The surface covered by the starting nanobody combined one face of a helix, a neighboring strand and an acidic loop on the target, a bacterial nucleotidyltransferase domain protein. Every structure and binding outcome described here was predicted by computation, and none was measured.

Target sequence: MKNKQIKNKKLKSLLPKIENRIRTTFGSKVLKIILFGSYARGDYNSESDVDIFVLINDNNLRKYRKDRVKIITEFLESNNLLLSIRIITADNFSTYKDVIPFYQNVMSQGITLYG

Starting nanobody sequence: EVQLVESGGRLVRTGGSLRLSCAASGRTISDSPVGWFRQAPGKEREVVAAILDEEGTTWHADFVKGRFTISRDNAKNTVYLQMNSLKPEDTAVYYCAATVTDAVTGDSGRYWGQGTQVTVSS

The two are predicted to dock like this:
Amino acid sequence: MKNKQIKNKKLKSLLPKIENRIRTTFGSKVLKIILFGSYARGDYNSESDVDIFVLINDNNLRKYRKDRVKIITEFLESNNLLLSIRIITADNFSTYKDVIPFYQNVMSQGITLYG
Amino acid sequence: EVQLVESGGRLVRTGGSLRLSCAASGRTISDSPVGWFRQAPGKEREVVAAILDEEGTTWHADFVKGRFTISRDNAKNTVYLQMNSLKPEDTAVYYCAATVTDAVTGDSGRYWGQGTQVTVSS
Repeated sequence: MKNKQIKNKKLKSLLPKIENRIRTTFGSKVLKIILFGSYARGDYNSESDVDIFVLINDNNLRKYRKDRVKIITEFLESNNLLLSIRIITADNFSTYKDVIPFYQNVMSQGITLYG
Repeated sequence: EVQLVESGGRLVRTGGSLRLSCAASGRTISDSPVGWFRQAPGKEREVVAAILDEEGTTWHADFVKGRFTISRDNAKNTVYLQMNSLKPEDTAVYYCAATVTDAVTGDSGRYWGQGTQVTVSS
């Protein structure tokens, strides 16, 4: 199913921890966590970051800045894994999902980790 | 596209200091995560230090804490690595890298410079 689309074994084994750390660190306003980009499609290379989309029901994104950095640092130190975490508000997503190619690509190619 | 050019690497004695520069062109990197990496012969490339967000939050690997400092000059579109108290084990090719997001696909990837050699003699 969705786990069979993930070719990178190191990432596949780490995704549950990534999902859990984001959800527990950002809190109850997280609506969705989605792996997207080349690791979701399977065409990644050594220069690709692990792209994570986080949909959040909160228009005040500044309060998540330190938490985002904490998570990125944790996986960099522990697993030499560089995450690119994108936090998008529910309001922004609903407004632009039909016109912004990035949002369309996340919806069509992404692998839902939570939500 | 972004082009990154490192400079400042040279031979230096143990205990010495060195400042590396990474000049970016083709694109402003002031809002991009940027970092310094190093690779010694026969070893994997490892992260040395990074600027993780547009507000300039920095991170340094434990093996360089207190000795190396990453910084960014947005007016010059340039990232620096100040290296103090250098040791022979710091000998490596040093690379800077920036995370760049594709506007169409949304993919993030690292764009690397060609590297600058740092050699620390005993």

Residues were numbered sequentially along each chain, without an antibody numbering scheme. In the starting model, the binder's CDR2 lay along the target helix from R65 to E77, while CDR3 reached target D49, D51, R86 and N105. All edits were in the binder, and each variant was compared with the parent sequence, meaning the best design up to that point.

## Variant 1: G106V/R110T

G106V/R110T was predicted to diminish binding. The G106 backbone had hydrogen-bonded to target R86, and R110 had formed a salt bridge with target D49. The variant could not be placed reliably. Losing either glycine's flexibility or the charge pair might have been responsible.

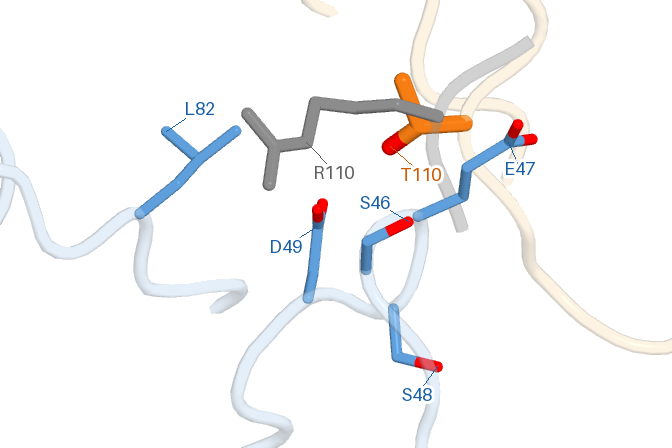
R110T laid onto the parent pose near target E47, D49 and L82, with the old side chain gray, the new one orange and target residues blue. Throughout, dashed lines are the polar contacts of just the one model drawn; only those that persist from model to model count as bonds in the text.

## Variant 2: T101V

T101V, in CDR3, was predicted to be harmless but brought no gain and was not kept. Valine, similar in shape to threonine, rested against target R86 as before. Elsewhere, CDR2 lost some polar contacts with target R62 and R65.

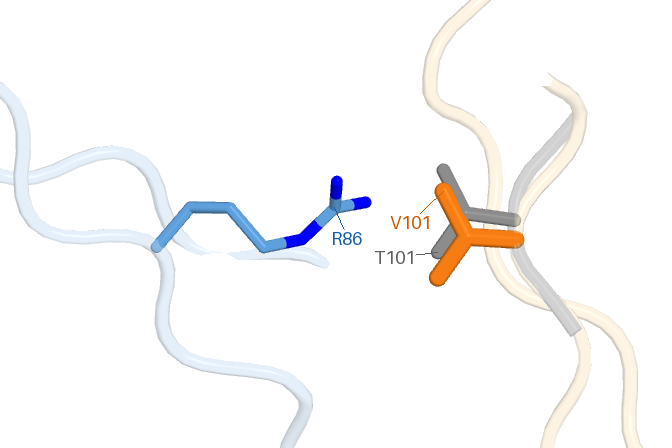
T101V beside target R86.

## Variant 3: V104Y

V104Y left predicted binding about the same and was set aside. This CDR3 position exchanged a backbone hydrogen bond to target N105 for contact with target P101, apparently an even trade.

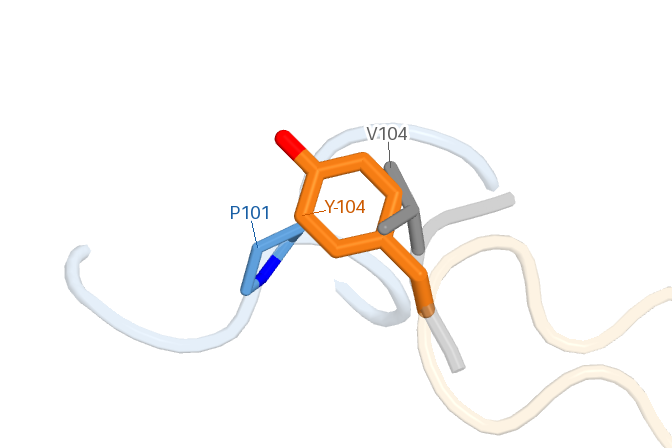
V104Y beside target P101.

## Variant 4: T105N/S108K

The calculation disfavored T105N/S108K. In CDR3, the T105 backbone had bonded to target N105, and S108 had hydrogen-bonded to target D51, S84 and R86. No dependable complex emerged. Lysine may have been too long for serine's polar niche, although the edits were not separated.

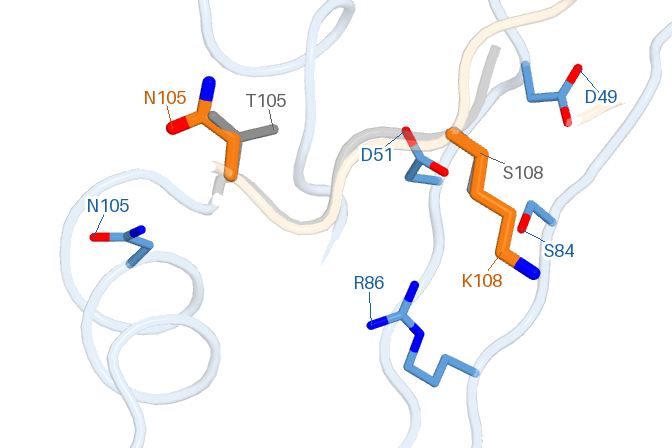
T105N/S108K with target D49, D51, S84, R86 and N105.

## Variant 5: E55D

E55D was predicted to be neutral, so the parent sequence stood. The shorter CDR2 acid kept its salt bridge to target R65 but lost the one to target R62, suggesting that the latter contributed little.

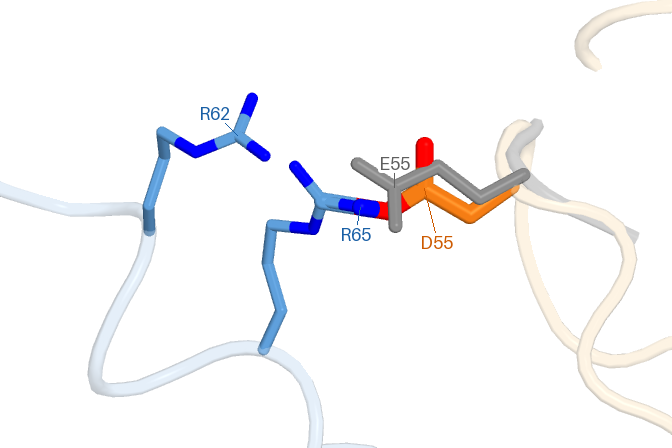
E55D with target R62 and R65.

## Variant 6: A103L/V104Y

A103L/V104Y was predicted to boost binding greatly and became the parent sequence. A103 had made no consistent contact, whereas L103 lay against target F102 and formed a backbone-to-backbone hydrogen bond with it. The binder shifted, leaving Y104 only grazing target P101. Because V104Y alone had been neutral, the leucine's new hydrophobic contact probably drove the gain.

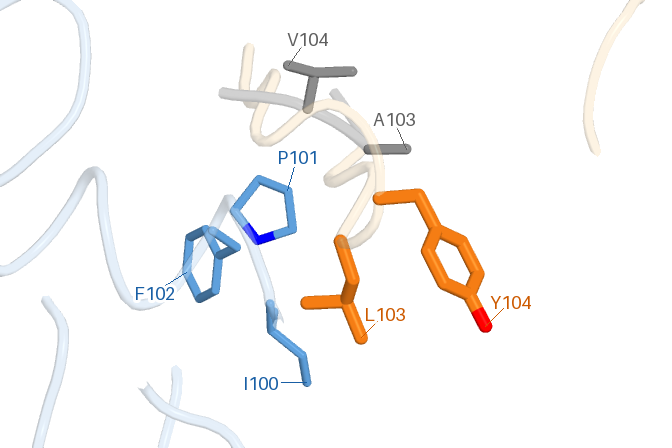
A103L/V104Y with target I100, P101 and F102.

## Variant 7: T99Y

T99Y was favored by the calculation and carried forward. Threonine at this CDR3 position had reached only target D49. Tyrosine spanned target D49 to D51 and L82 to S84, hydrogen-bonding to the backbones of V50 and L82. Bridging both segments apparently outweighed the contacts lost by binder R110 and W112.

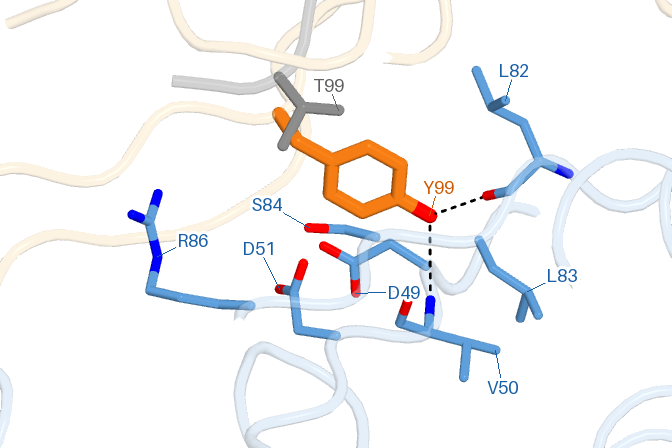
T99Y among target D49, V50, D51, L82, L83 and S84.

## Variant 8: L103S

L103S was expected to be a much weaker binder. Leucine had nestled against target I100 and F102 and bonded to the F102 backbone, while serine held no lasting contact. This single edit suggested that the hydrophobic side chain also kept the backbone in position to bond.

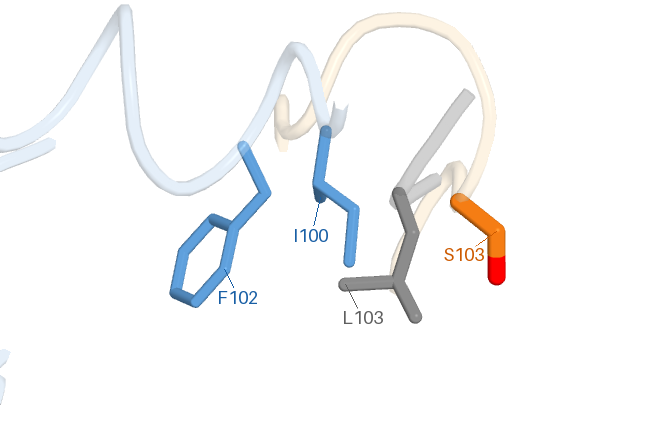
L103S beside target I100 and F102.

## Variant 9: S108V

S108V was expected to hurt. In the parent sequence, S108 now touched target F36 and made a backbone hydrogen bond to target R41. Valine added contact with target F102 but lost that bond, and binder R45 and V47 let go of target N80. The branched side chain may have displaced the binder.

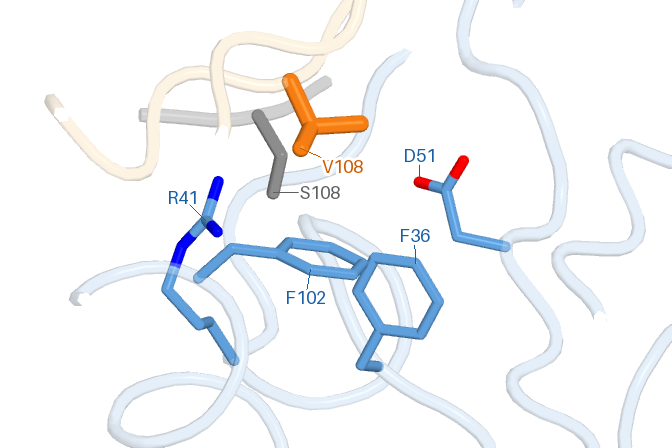
S108V with target F36, R41, D51 and F102.

## Variant 10: Y99T/L103S

Y99T/L103S was predicted to be very harmful. The broad contacts of Y99 shrank to a hydrogen bond with target D49, position 103 disengaged from target I100 and F102, and the binder moved. Since L103S alone had been strongly disfavored, the added cost of Y99T was unclear.

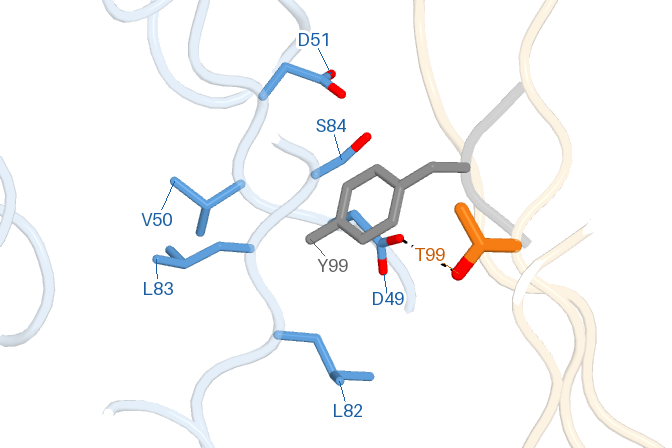
Y99T among target D49 to D51 and L82 to S84.

## Variant 11: L52K/L103M

The calculation strongly disfavored L52K/L103M. L52, in CDR2, had touched target I72, and L103 had engaged target I100 and F102. The variant had no reliable placement. A charge against the helix's hydrophobic face was a plausible cause, but the more flexible methionine could also have contributed.

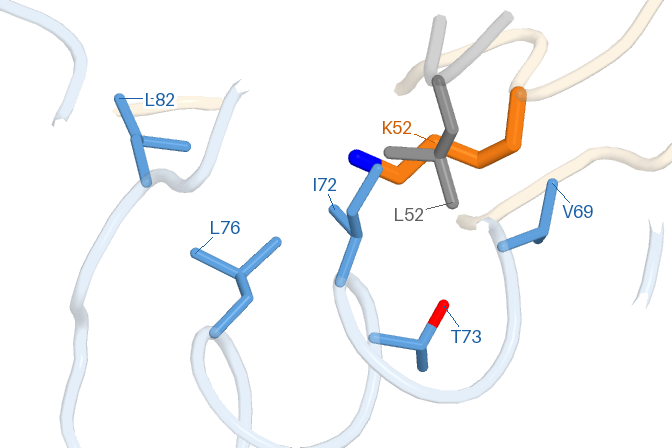
L52K near target V69, I72, T73, L76 and L82.

## Variant 12: D53R

D53R was predicted to diminish binding sharply. The CDR2 aspartate had rested on target V69. Arginine instead contacted target R68 and brought its positive charge close to both that residue and target R86, making repulsion a likely explanation. Framework contacts with target N80 also disappeared.

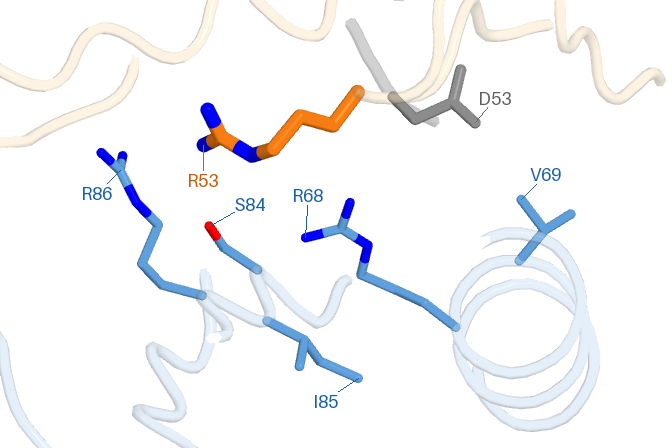
D53R near target R68, V69 and R86.

## Variant 13: L52A/S108G

L52A/S108G was expected to bind far more weakly. The edits trimmed residues that had touched target I72 and F36, respectively. Reduced packing or a looser CDR3 might have mattered, but no trustworthy model of the complex was available to decide.

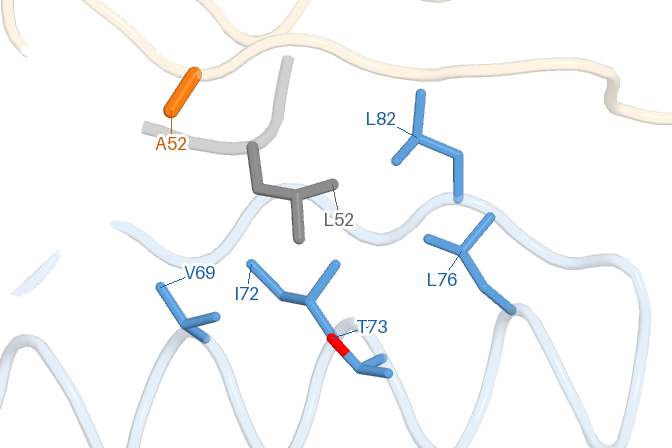
L52A laid onto the parent pose near target V69, I72, T73 and L76.

## Variant 14: A50M/E55R

The CDR2 pair A50M/E55R was predicted to be highly harmful. A50 had sat against target L82, and E55 had formed a salt bridge with target R65. The variant's position was uncertain, so crowding by methionine and repulsion from the reversed charge both remained conjectures.

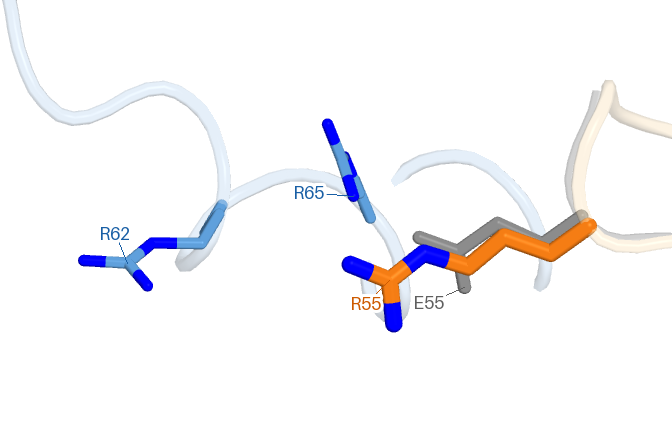
E55R laid onto the parent pose beside target R62 and R65.

## Variant 15: T101L/R110Y

T101L/R110Y was disfavored by the calculation. L101 touched target R86 and F102 but lacked threonine's hydrogen bond to R86. Y110 kept arginine's contacts with target D49 and added bonds to the target backbone at L82 and L83. Meanwhile, binder Y99 lost its bonds to target V50 and L82, suggesting that the two tyrosines competed for one site.

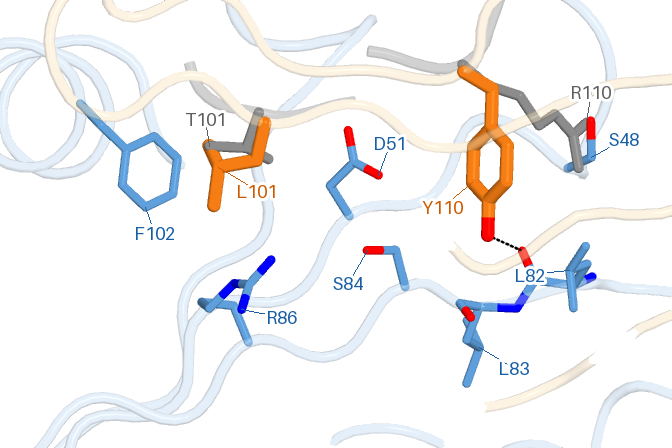
T101L/R110Y with target L82, L83, S84, R86 and F102.

## Variant 16: S108R

S108R was expected to hurt considerably. Serine had fitted beside target F36 and R41, and the variant gave no credible arrangement of the two chains. Arginine was probably too bulky here, and its charge may have been unwelcome near target R41.

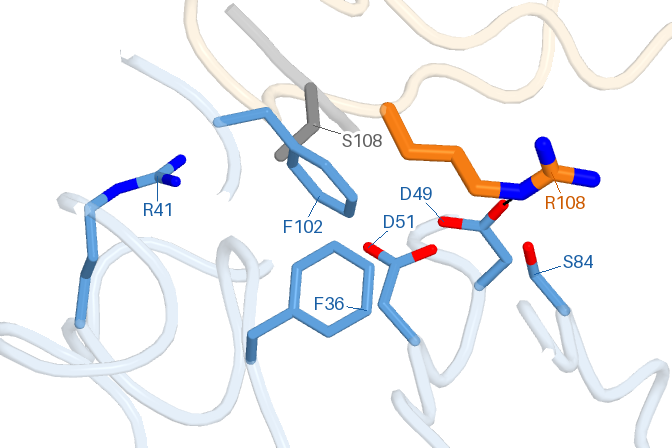
S108R near target F36, R41, D49, D51 and F102.

## Variant 17: Y99S/L103K

Y99S/L103K was predicted to diminish binding greatly. In place of tyrosine's broad packing, S99 offered only a hydrogen bond to target D49, while K103 lost target I100 and merely brushed F102. The binder shifted, consistent with the removal of two large anchoring groups.

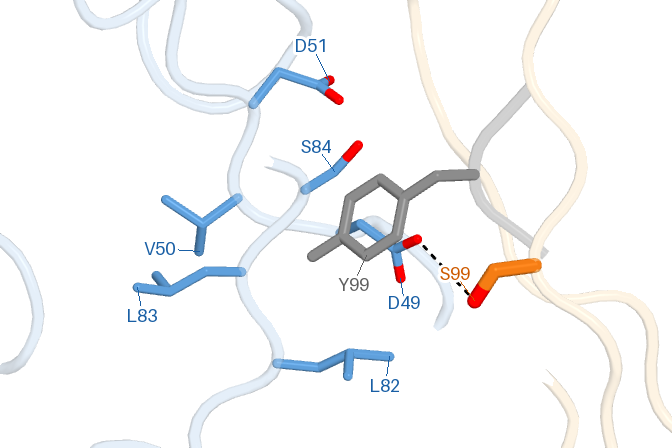
Y99S among target D49 to D51 and L82 to S84.

## Variant 18: L52I/Y99F

L52I/Y99F was predicted to be harmless but did not replace the parent sequence. I52 kept contact with target I72 and added V69. F99 preserved most of tyrosine's packing without its hydrogen bonds to target V50 and L82. The ring thus seemed more important than the hydroxyl, unless L52I had masked a loss.

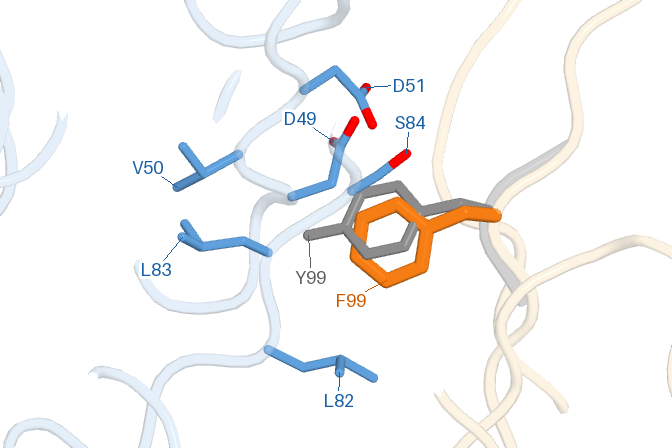
Y99F among target D49 to D51 and L82 to S84.

## Variant 19: P33I/T101V

P33I/T101V was predicted to be helpful and was kept. In CDR1, proline had only skimmed target L83 and S84, whereas isoleucine settled against target L82 and S84. V101 gave up a hydrogen bond to target R86 and lay against target F36, R86 and F102. Better nonpolar packing was a likely cause. T101V had been neutral alone, but in an earlier pose, so neither edit could be credited separately.

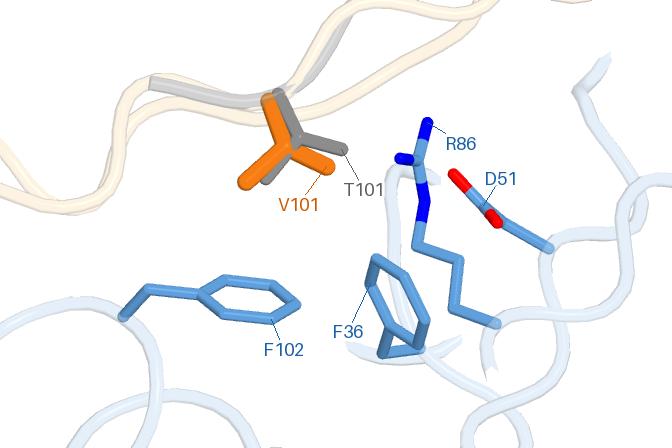
T101V with target F36, D51, R86 and F102.

## The resulting design

The best design carried P33I/T99Y/T101V/A103L/V104Y. Its interface was modelled with confidence, and it was expected to be a much stronger binder than the starting nanobody.

Final sequence: EVQLVESGGRLVRTGGSLRLSCAASGRTISDSIVGWFRQAPGKEREVVAAILDEEGTTWHADFVKGRFTISRDNAKNTVYLQMNSLKPEDTAVYYCAAYVVDLYTGDSGRYWGQGTQVTVSS

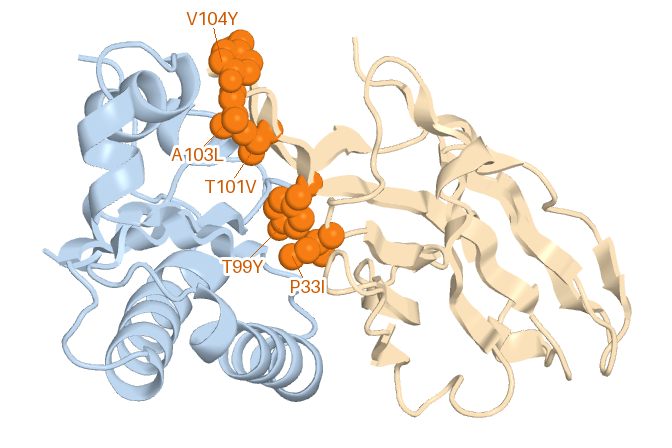
The final complex, with the target pale blue, the binder pale orange and side chains that differ from the start as orange spheres.

Above all, the predictions favored two CDR3 anchors: an aromatic ring at binder position 99, bridging target D49 to D51 and L82 to S84, and leucine at 103 against target I100 and F102. Around these, they favored the branched nonpolar pair I33 and V101, along with serine at 108. On the target helix, the preferred designs kept an aliphatic residue at binder position 52 against I72 and an acid at 55 facing R65. Binder R45, V47 and W59, which were never edited, completed the interface around target L76, E77 and N80.

The calculation disfavored small polar residues at either anchor, valine or arginine at binder position 108, and arginine at 53 near the target's own arginines. Positive charge at binder positions 52 and 55, and a second tyrosine at 110, also appeared worth avoiding, although that evidence came only from paired edits.